# Mutations in an antibody Fv directed at a bacterial transcriptional activator domain

An arginine on a target helix, ringed by acidic side chains from both VH and VL of the starting Fv, was the most distinctive residue of the site. The target was a bacterial transcriptional activator domain-containing protein. All structures and binding effects reported here were predicted, and none was measured.

Target sequence: MEGKNSNPAGVREAVTNTDLSPAATPQPSEAQSRVLARLLGMADRYRSEDALCQAADICFDLIENHEHSPEAGRAREHLMEIAEHYENGGQRRLARHLYERLL

Starting Fv: VH: EVQLVESGGGLVQPGGSLRLSCAASGFTISNSEMHWVRQAPGKGLEWVAYIHQSYGFTDYADSVKGRFTISADTSKNTAYLQMNSLRAEDTAVYYCAREQSYKIGGKIIEKAYWGQGTLVTVSS VL: DIQMTQSPSSLSASVGDRVTITCRASQDVKDELAWYQQKPGKAPKLLIYSASSLESGVPSRFSGSGSGTDFTLTISSLQPEDFATYYCQQDRKKPFTFGQGTKVEIK

Predicted complex (target, then binder):
């Protein structure tokens, strides 16, 4: 019912069903959630461009500085996938360094 | 051709500082796992530190942690070992090494490339 | 830290002898074990990686075996150029520790 069409900072919609979320880790504020979602989107773009270390930097920042956010959970999944990529390519030591940083 | 050339060794007093360099050619140092390994006169090999610059990974042997810092400068394709609070037991030839691994036909292939070393002597 | 213990510390052998050097890890390192050869005044040279894989250019008289905690380097027929010190190294877990070395002398 909002009649407004503004789309600030490229965010399409605020989360409108936060009160329906399953029992999970407390969510950050709505403004912070939009910032974190943009950061995760940048990591996704870096991965699609094969810029894996840039994607990893963003993901480590999310995990280390926003550990209770759902975006940190997604960042962990991205880093696991990056580590698996290196492991499957024979770079076992690099994969292990990534896994160890995730501790 | 992969080549590693260490420099910066010399004589230094206990408590002093020294910076070692490892100039690399034939590969991009920021995308490689680079190590420092040392060998005291007449003794065995001791792993010292590693860096993977692109991911910002570093780690150190306990014997040097807090005193030594490994770093890299991608514009110069050079790794460094900054050694502070030097002790007599740090006297050694210091080697830099590149570790490389990849997979061909389902088999892991590993390569190791070493410089010729640079001598550090810590003595009064 | 994972400690690597080599045996023997030194040995003397004749050209043509079969030489065996052992390396024991204090923890399971799976197959992540390397063997290096070092001649006086030179940098170490990788011989074997992943416990048993022969590095390119290394003579076939060198072989590695073992997994977990117990590893062996074998020289099937010792040659004069094999006079050197041999080191094992685990690369499973930081710090990437070396054994203390085994000096091989030709009689």

Numbering ran sequentially along each chain. Binder residues carry a VH or VL prefix, and unprefixed residues belong to the target. The ringed arginine, Arg93, shared its helix with Arg92 and Arg96, while Leu94 and Leu98 formed a hydrophobic patch with Cys53, Ala56, Phe60 and Tyr86. Each round mutated the parent, meaning the best design up to that point, and was compared with it.

## The hydrophobic patch and its rim

In round 1, the predicted interface for VH p.Phe57Val was far worse than that of the parent. The CDR-H2 phenylalanine had rested against Phe60, Leu94, His97, Leu98 and Arg101, whereas the variant had no reliable binding pose. Valine was probably too short to cover this surface.

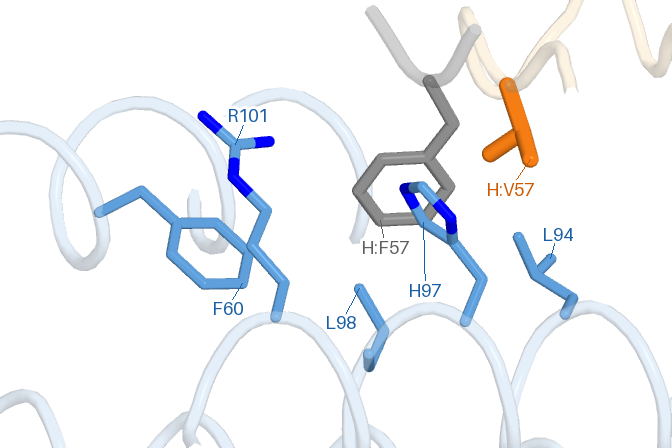
VH p.Phe57Val near Phe60, Leu94, His97, Leu98 and Arg101, with the old side chain gray, the new one orange and target residues blue. Only one of the repeated predictions is pictured each time, with dashes for its possible hydrogen bonds; the text counts only contacts that most of the models share.

Round 2 combined VH p.Ser54Met and VH p.Ile108Leu, giving a binder predicted to be roughly equivalent to the parent. The methionine touched Cys53 as the serine had, while the CDR-H3 leucine lay against Gly90 instead of Arg92. The extra bulk of methionine found no new partner, and the parent was kept.

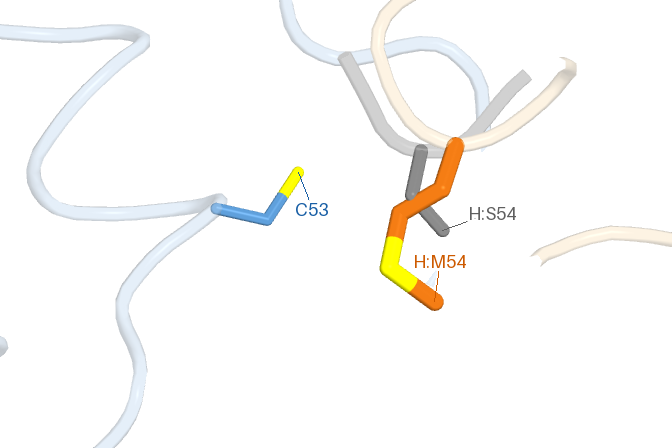
VH p.Ser54Met beside Cys53.

## The arginine cluster and neighboring helical face

In round 3, VH p.Glu99Ile was expected to strengthen the complex, and it was carried forward. This CDR-H3 position exchanged packing and a salt bridge with Arg93 for a backbone hydrogen bond to it. Hydrogen bonding to His97 passed from VH Glu33 and VH Tyr50 to VH Asp59. Because VH Glu33 and VL Asp91 already paired with Arg93, another carboxylate may have cost more to desolvate than it returned.

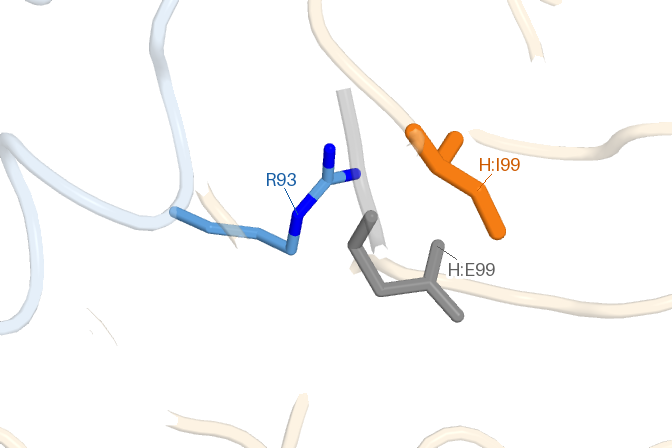
VH p.Glu99Ile beside Arg93.

In round 4, the modelled interface for VL p.Arg92Gln was worse than the parent's. Glutamine preserved the CDR-L3 backbone hydrogen bond to Arg96 and removed a positive charge close to it, which would ordinarily help. VH Ser101 stopped packing against Gly90, but the contacts did not clearly explain the decline.

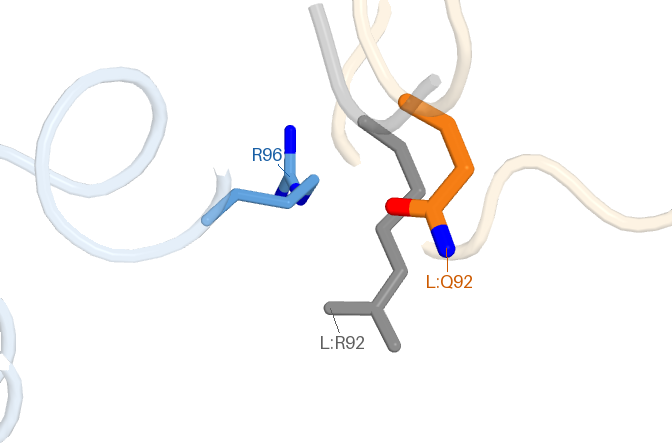
VL p.Arg92Gln beside Arg96.

In round 5, VH p.Tyr55Pro produced a far poorer predicted binder than the parent. The CDR-H2 tyrosine had nestled among Cys53, Ala56, Tyr86, Leu94 and Leu98 and hydrogen-bonded to Tyr86. The proline variant could not be placed with confidence, plausibly because it vacated this pocket and constrained the loop backbone.

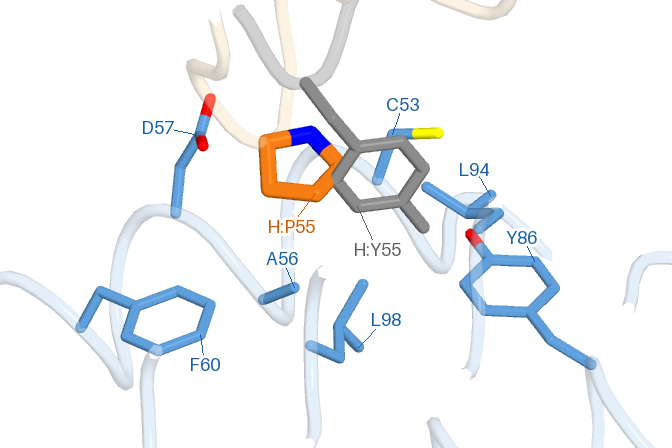
VH p.Tyr55Pro with Cys53, Ala56, Asp57, Phe60, Tyr86, Leu94 and Leu98.

In round 6, VL p.Phe96Leu was expected to weaken the complex. The CDR-L3 ring had lain against Arg93, which leucine only grazed. VH His35 moved into contact with Arg93, and VH Asp59 lost its hydrogen bond to His97. A flat aromatic face probably suited the arginine better than a branched aliphatic group.

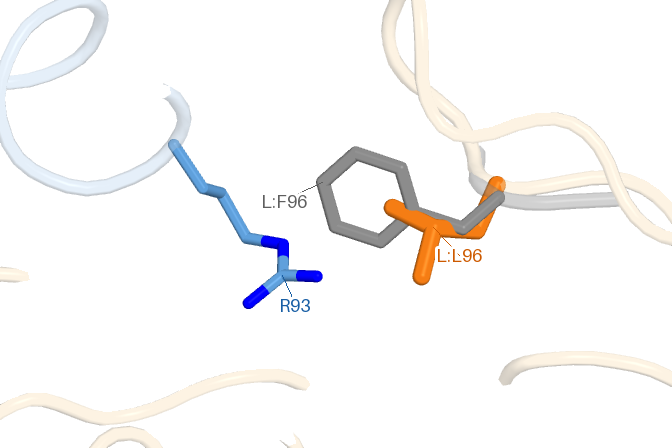
VL p.Phe96Leu beside Arg93.

## CDR-H2 against Leu94 and Leu98

In round 7, the computed interface for VH p.Phe57Lys was far worse than the parent's. The phenylalanine had covered Leu94, His97 and Leu98, and no dependable pose emerged with lysine. A flexible cation was presumably ill suited to a leucine surface bordered by Arg101.

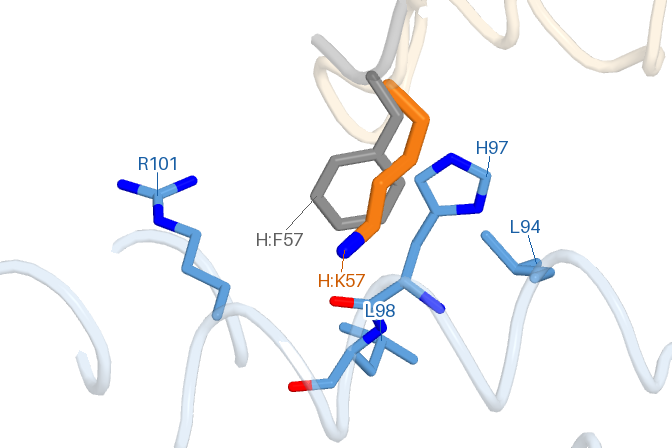
VH p.Phe57Lys laid onto the parent's pose, with Leu94, His97, Leu98 and Arg101.

Relative to the parent, VH p.Phe57Pro in round 8 gave a much poorer binder in the prediction. Proline reached Leu94 and His97 but not Leu98, and the hydrogen bonds from VH Tyr55 to Tyr86 and VH Asp59 to His97 disappeared. New contacts, including a salt bridge from VH Glu110 to Arg93, apparently could not offset the disturbance to CDR-H2.

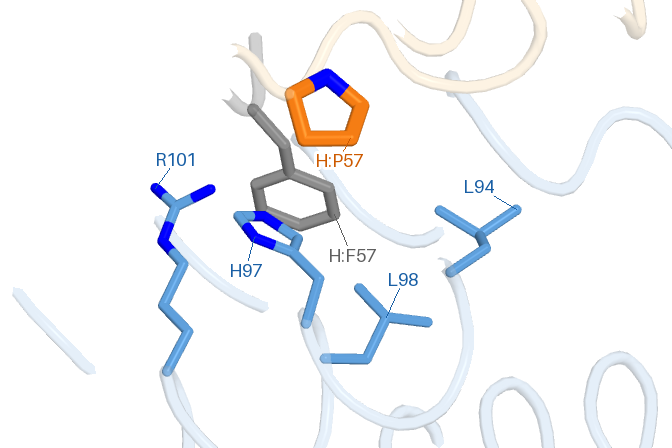
VH p.Phe57Pro with Leu94, His97, Leu98 and Arg101.

In round 9, VH p.Phe57Leu was expected to weaken the complex. Leucine kept His97 and Leu98 and reached Arg101 but let go of Leu94, while VL Phe96 came away from Arg93. The penalty was smaller than with valine, lysine or proline, suggesting that a sizeable hydrophobic group could partly replace the ring.

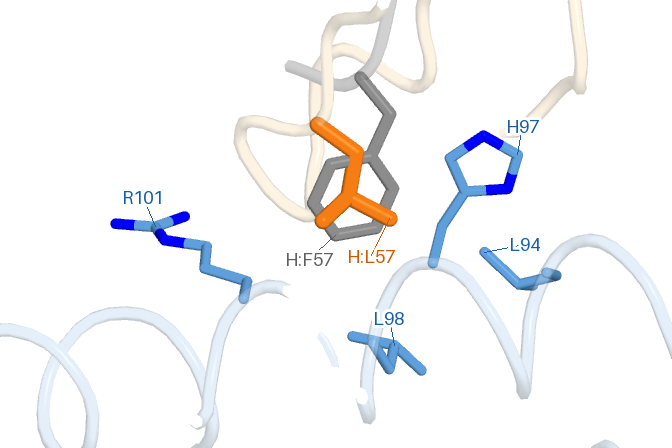
VH p.Phe57Leu with Leu94, His97, Leu98 and Arg101.

Round 10 paired VH p.His52Tyr with VH p.Tyr55Phe, and the predicted interface was better than the parent's. VH Tyr52 lay against Leu94 as the histidine had. VH Phe55 gave up the hydrogen bond to Tyr86 but kept the pocket contacts and added Leu52. Elsewhere, VH Tyr50 regained its hydrogen bond to His97, and VH Ser101 replaced VH Ile99 in bonding to Arg93. Fuller nonpolar coverage may explain the gain, although neither mutation could be credited alone. Both were carried forward.

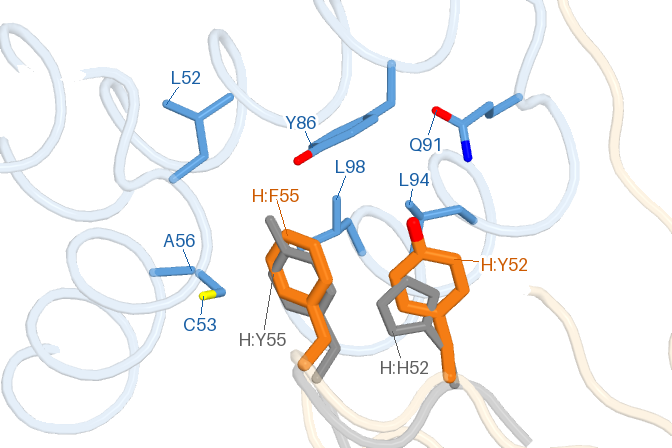
VH p.Tyr55Phe and VH p.His52Tyr with Leu52, Cys53, Ala56, Tyr86, Gln91, Leu94 and Leu98.

## CDR-H3 near the Gly90 loop

In round 11, VH p.Gln100Glu gave a better predicted binder than the parent and was adopted. The glutamine had only brushed Gln91 and Arg93, and the glutamate made no persistent contact, so direct interactions did not explain the gain. Longer-range attraction to the arginine-rich site was one possibility.

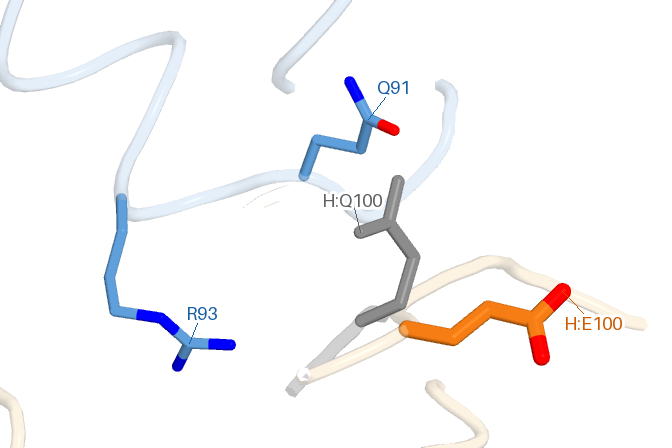
VH p.Gln100Glu near Gln91 and Arg93.

In round 12, VH p.Tyr102Asn was expected to leave the complex essentially unchanged, and the parent was kept. Both residues merely skimmed Gly89 and Gly90, which probably explained why the ring was dispensable. VH Ser101 switched its hydrogen bond from Arg93 to the Gly90 backbone.

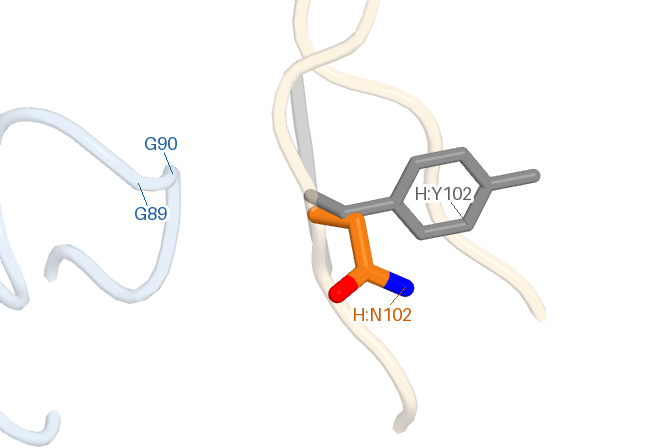
VH p.Tyr102Asn near Gly89 and Gly90.

## VH Ser101 and the CDR-H1 and CDR-H2 contacts

Round 13 combined VH p.Phe57Ser and VH p.Ser101Gly, and the modelled interface was far worse than the parent's. VH Ser57 touched and hydrogen-bonded to His97 but left Phe60, Leu94 and Leu98 uncovered. The glycine lost the serine's packing against Gln91 and its hydrogen bond to Arg93. Removing the ring had been costly before, but the effects could not be separated here.

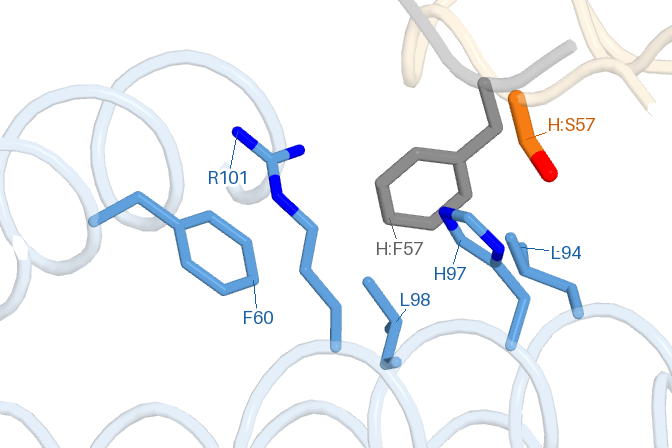
VH p.Phe57Ser with Phe60, Leu94, His97, Leu98 and Arg101.

In round 14, VH p.Phe55Asp with VH p.Ser101Lys yielded a far poorer predicted binder than the parent. No trustworthy pose remained. Aspartate would have put a charge in the nonpolar pocket that VH Phe55 had filled, and lysine would have brought a cation near Arg93, the serine's former partner. Either could have been responsible.

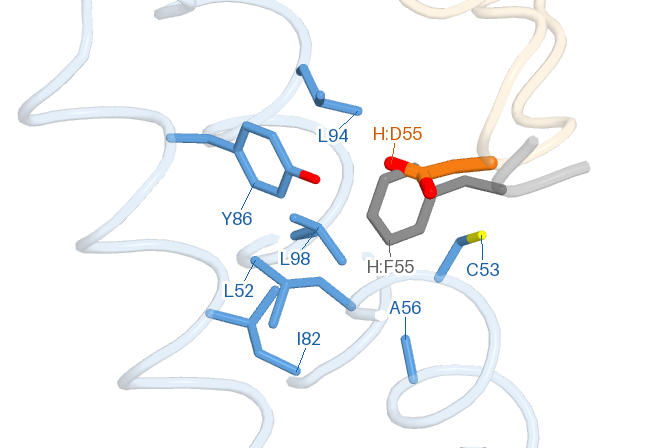
VH p.Phe55Asp laid onto the parent's pose, with Leu52, Cys53, Ala56, Ile82, Tyr86, Leu94 and Leu98.

In round 15, VH p.Glu33Trp with VH p.Ser101Asn was expected to weaken the complex greatly. The CDR-H1 tryptophan contacted Arg93 and Leu94 but forfeited the glutamate's salt bridge to Arg93, and the asparagine did not reproduce the serine's hydrogen bond. VH Glu110 also lost its salt bridge to Arg93. Together, the mutations probably left this arginine short of polar partners.

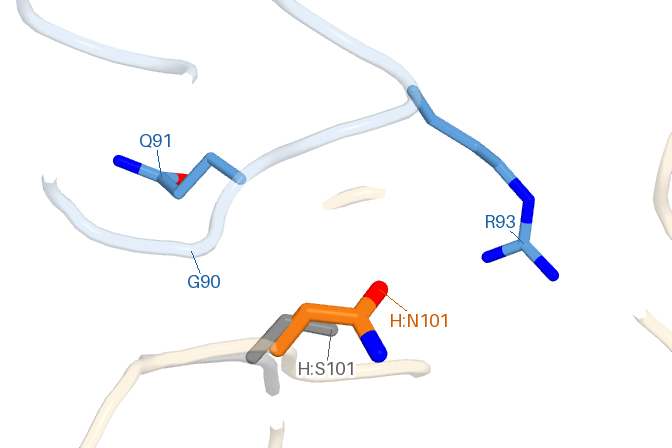
VH p.Ser101Asn with Gly90, Gln91 and Arg93.

Round 16 paired VH p.Tyr50Lys with VH p.Ser101Gly, and the computed interface was far worse than the parent's. The tyrosine had packed against and hydrogen-bonded to His97, which lysine scarcely reached, and glycine again lacked the bond to Arg93. VH Asp59 gained a hydrogen bond to His97 while VL Lys94 lost one. The penalty could not be assigned to either mutation alone.

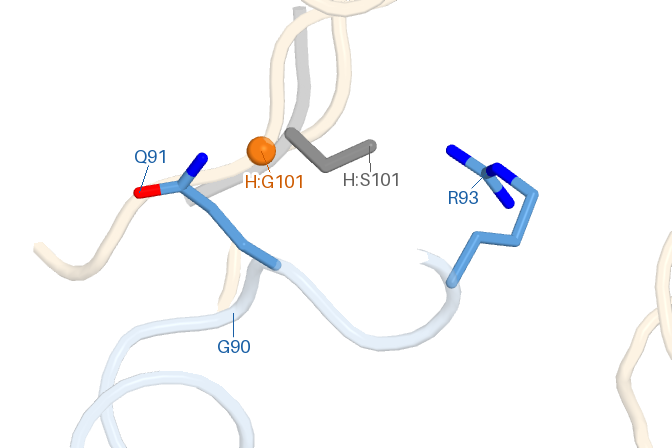
VH p.Ser101Gly with Gly90, Gln91 and Arg93.

## The Tyr86 pocket and CDR-L2

In round 17, VH p.Phe55Pro made the Fv a far poorer predicted binder than the parent. The phenylalanine had engaged Leu52, Cys53, Ala56, Tyr86, Leu94 and Leu98, whereas proline held no stable contact with the target. As in round 5, lost pocket filling, an altered loop or both were the likely cause.

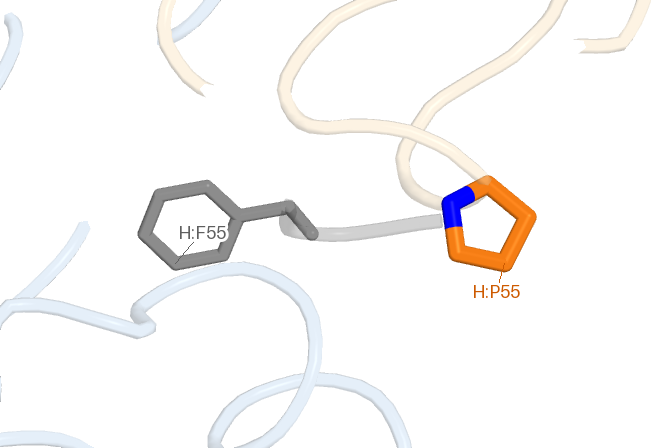
VH p.Phe55Pro with the parent laid onto the new pose and no target residue close enough to draw.

In round 18, VL p.Glu55Gln was expected to leave the complex about the same, and the parent was kept. Neither residue at this CDR-L2 position made lasting contact with the target, so its charge apparently mattered little.

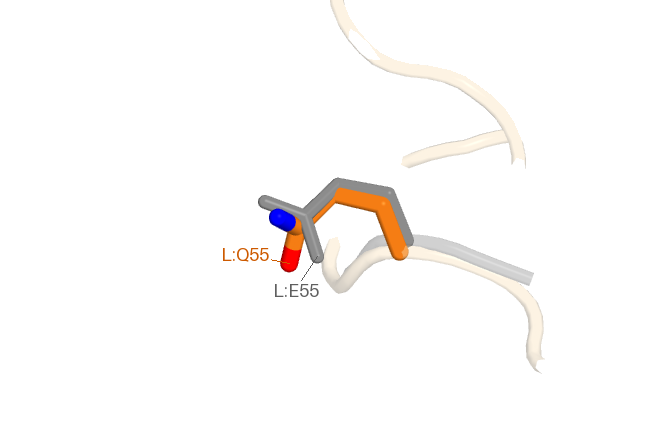
VL p.Glu55Gln, with no target residue close enough to draw.

## The resulting interface

The best design overall came from round 11 and carried p.His52Tyr, p.Tyr55Phe, p.Glu99Ile and p.Gln100Glu, all in VH. It was predicted to bind far better than the starting Fv, with a confidently modelled interface.

Final Fv: VH: EVQLVESGGGLVQPGGSLRLSCAASGFTISNSEMHWVRQAPGKGLEWVAYIYQSFGFTDYADSVKGRFTISADTSKNTAYLQMNSLRAEDTAVYYCARIESYKIGGKIIEKAYWGQGTLVTVSS VL: DIQMTQSPSSLSASVGDRVTITCRASQDVKDELAWYQQKPGKAPKLLIYSASSLESGVPSRFSGSGSGTDFTLTISSLQPEDFATYYCQQDRKKPFTFGQGTKVEIK

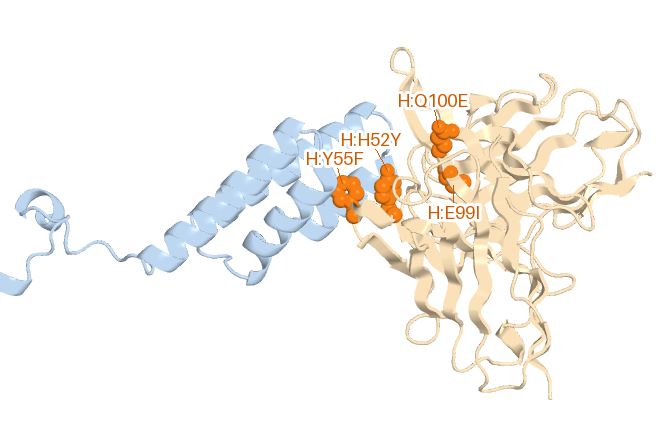
The whole final complex, with the target pale blue, the binder pale orange and side chains that differ from the start as orange spheres.

The predictions favored aromatic side chains on the hydrophobic patch: VH Phe55 in the pocket beside Tyr86, VH Phe57 across Phe60, Leu94, His97 and Leu98, and VH Tyr52 alongside at Leu94. At Arg93, they favored the ring of VL Phe96 and a nonpolar residue at VH position 99. The best design also retained VH Glu33, VH Glu110 and VL Asp91 as salt-bridge partners for Arg93, VL Asp31 and VL Glu32 for Arg92, and VH Tyr50 and VH Ser101 for hydrogen bonds to His97 and Arg93, though none was tested alone. VH Glu100 and VL Arg92 were preferred over glutamine for reasons the contacts did not reveal.

The features to avoid were proline at VH positions 55 and 57, a small or charged replacement for VH Phe57, and leucine in place of either VH Phe57 or VL Phe96. Paired mutations also argued, less directly, against putting charge in the pocket or stripping the polar partners from Arg93 and His97.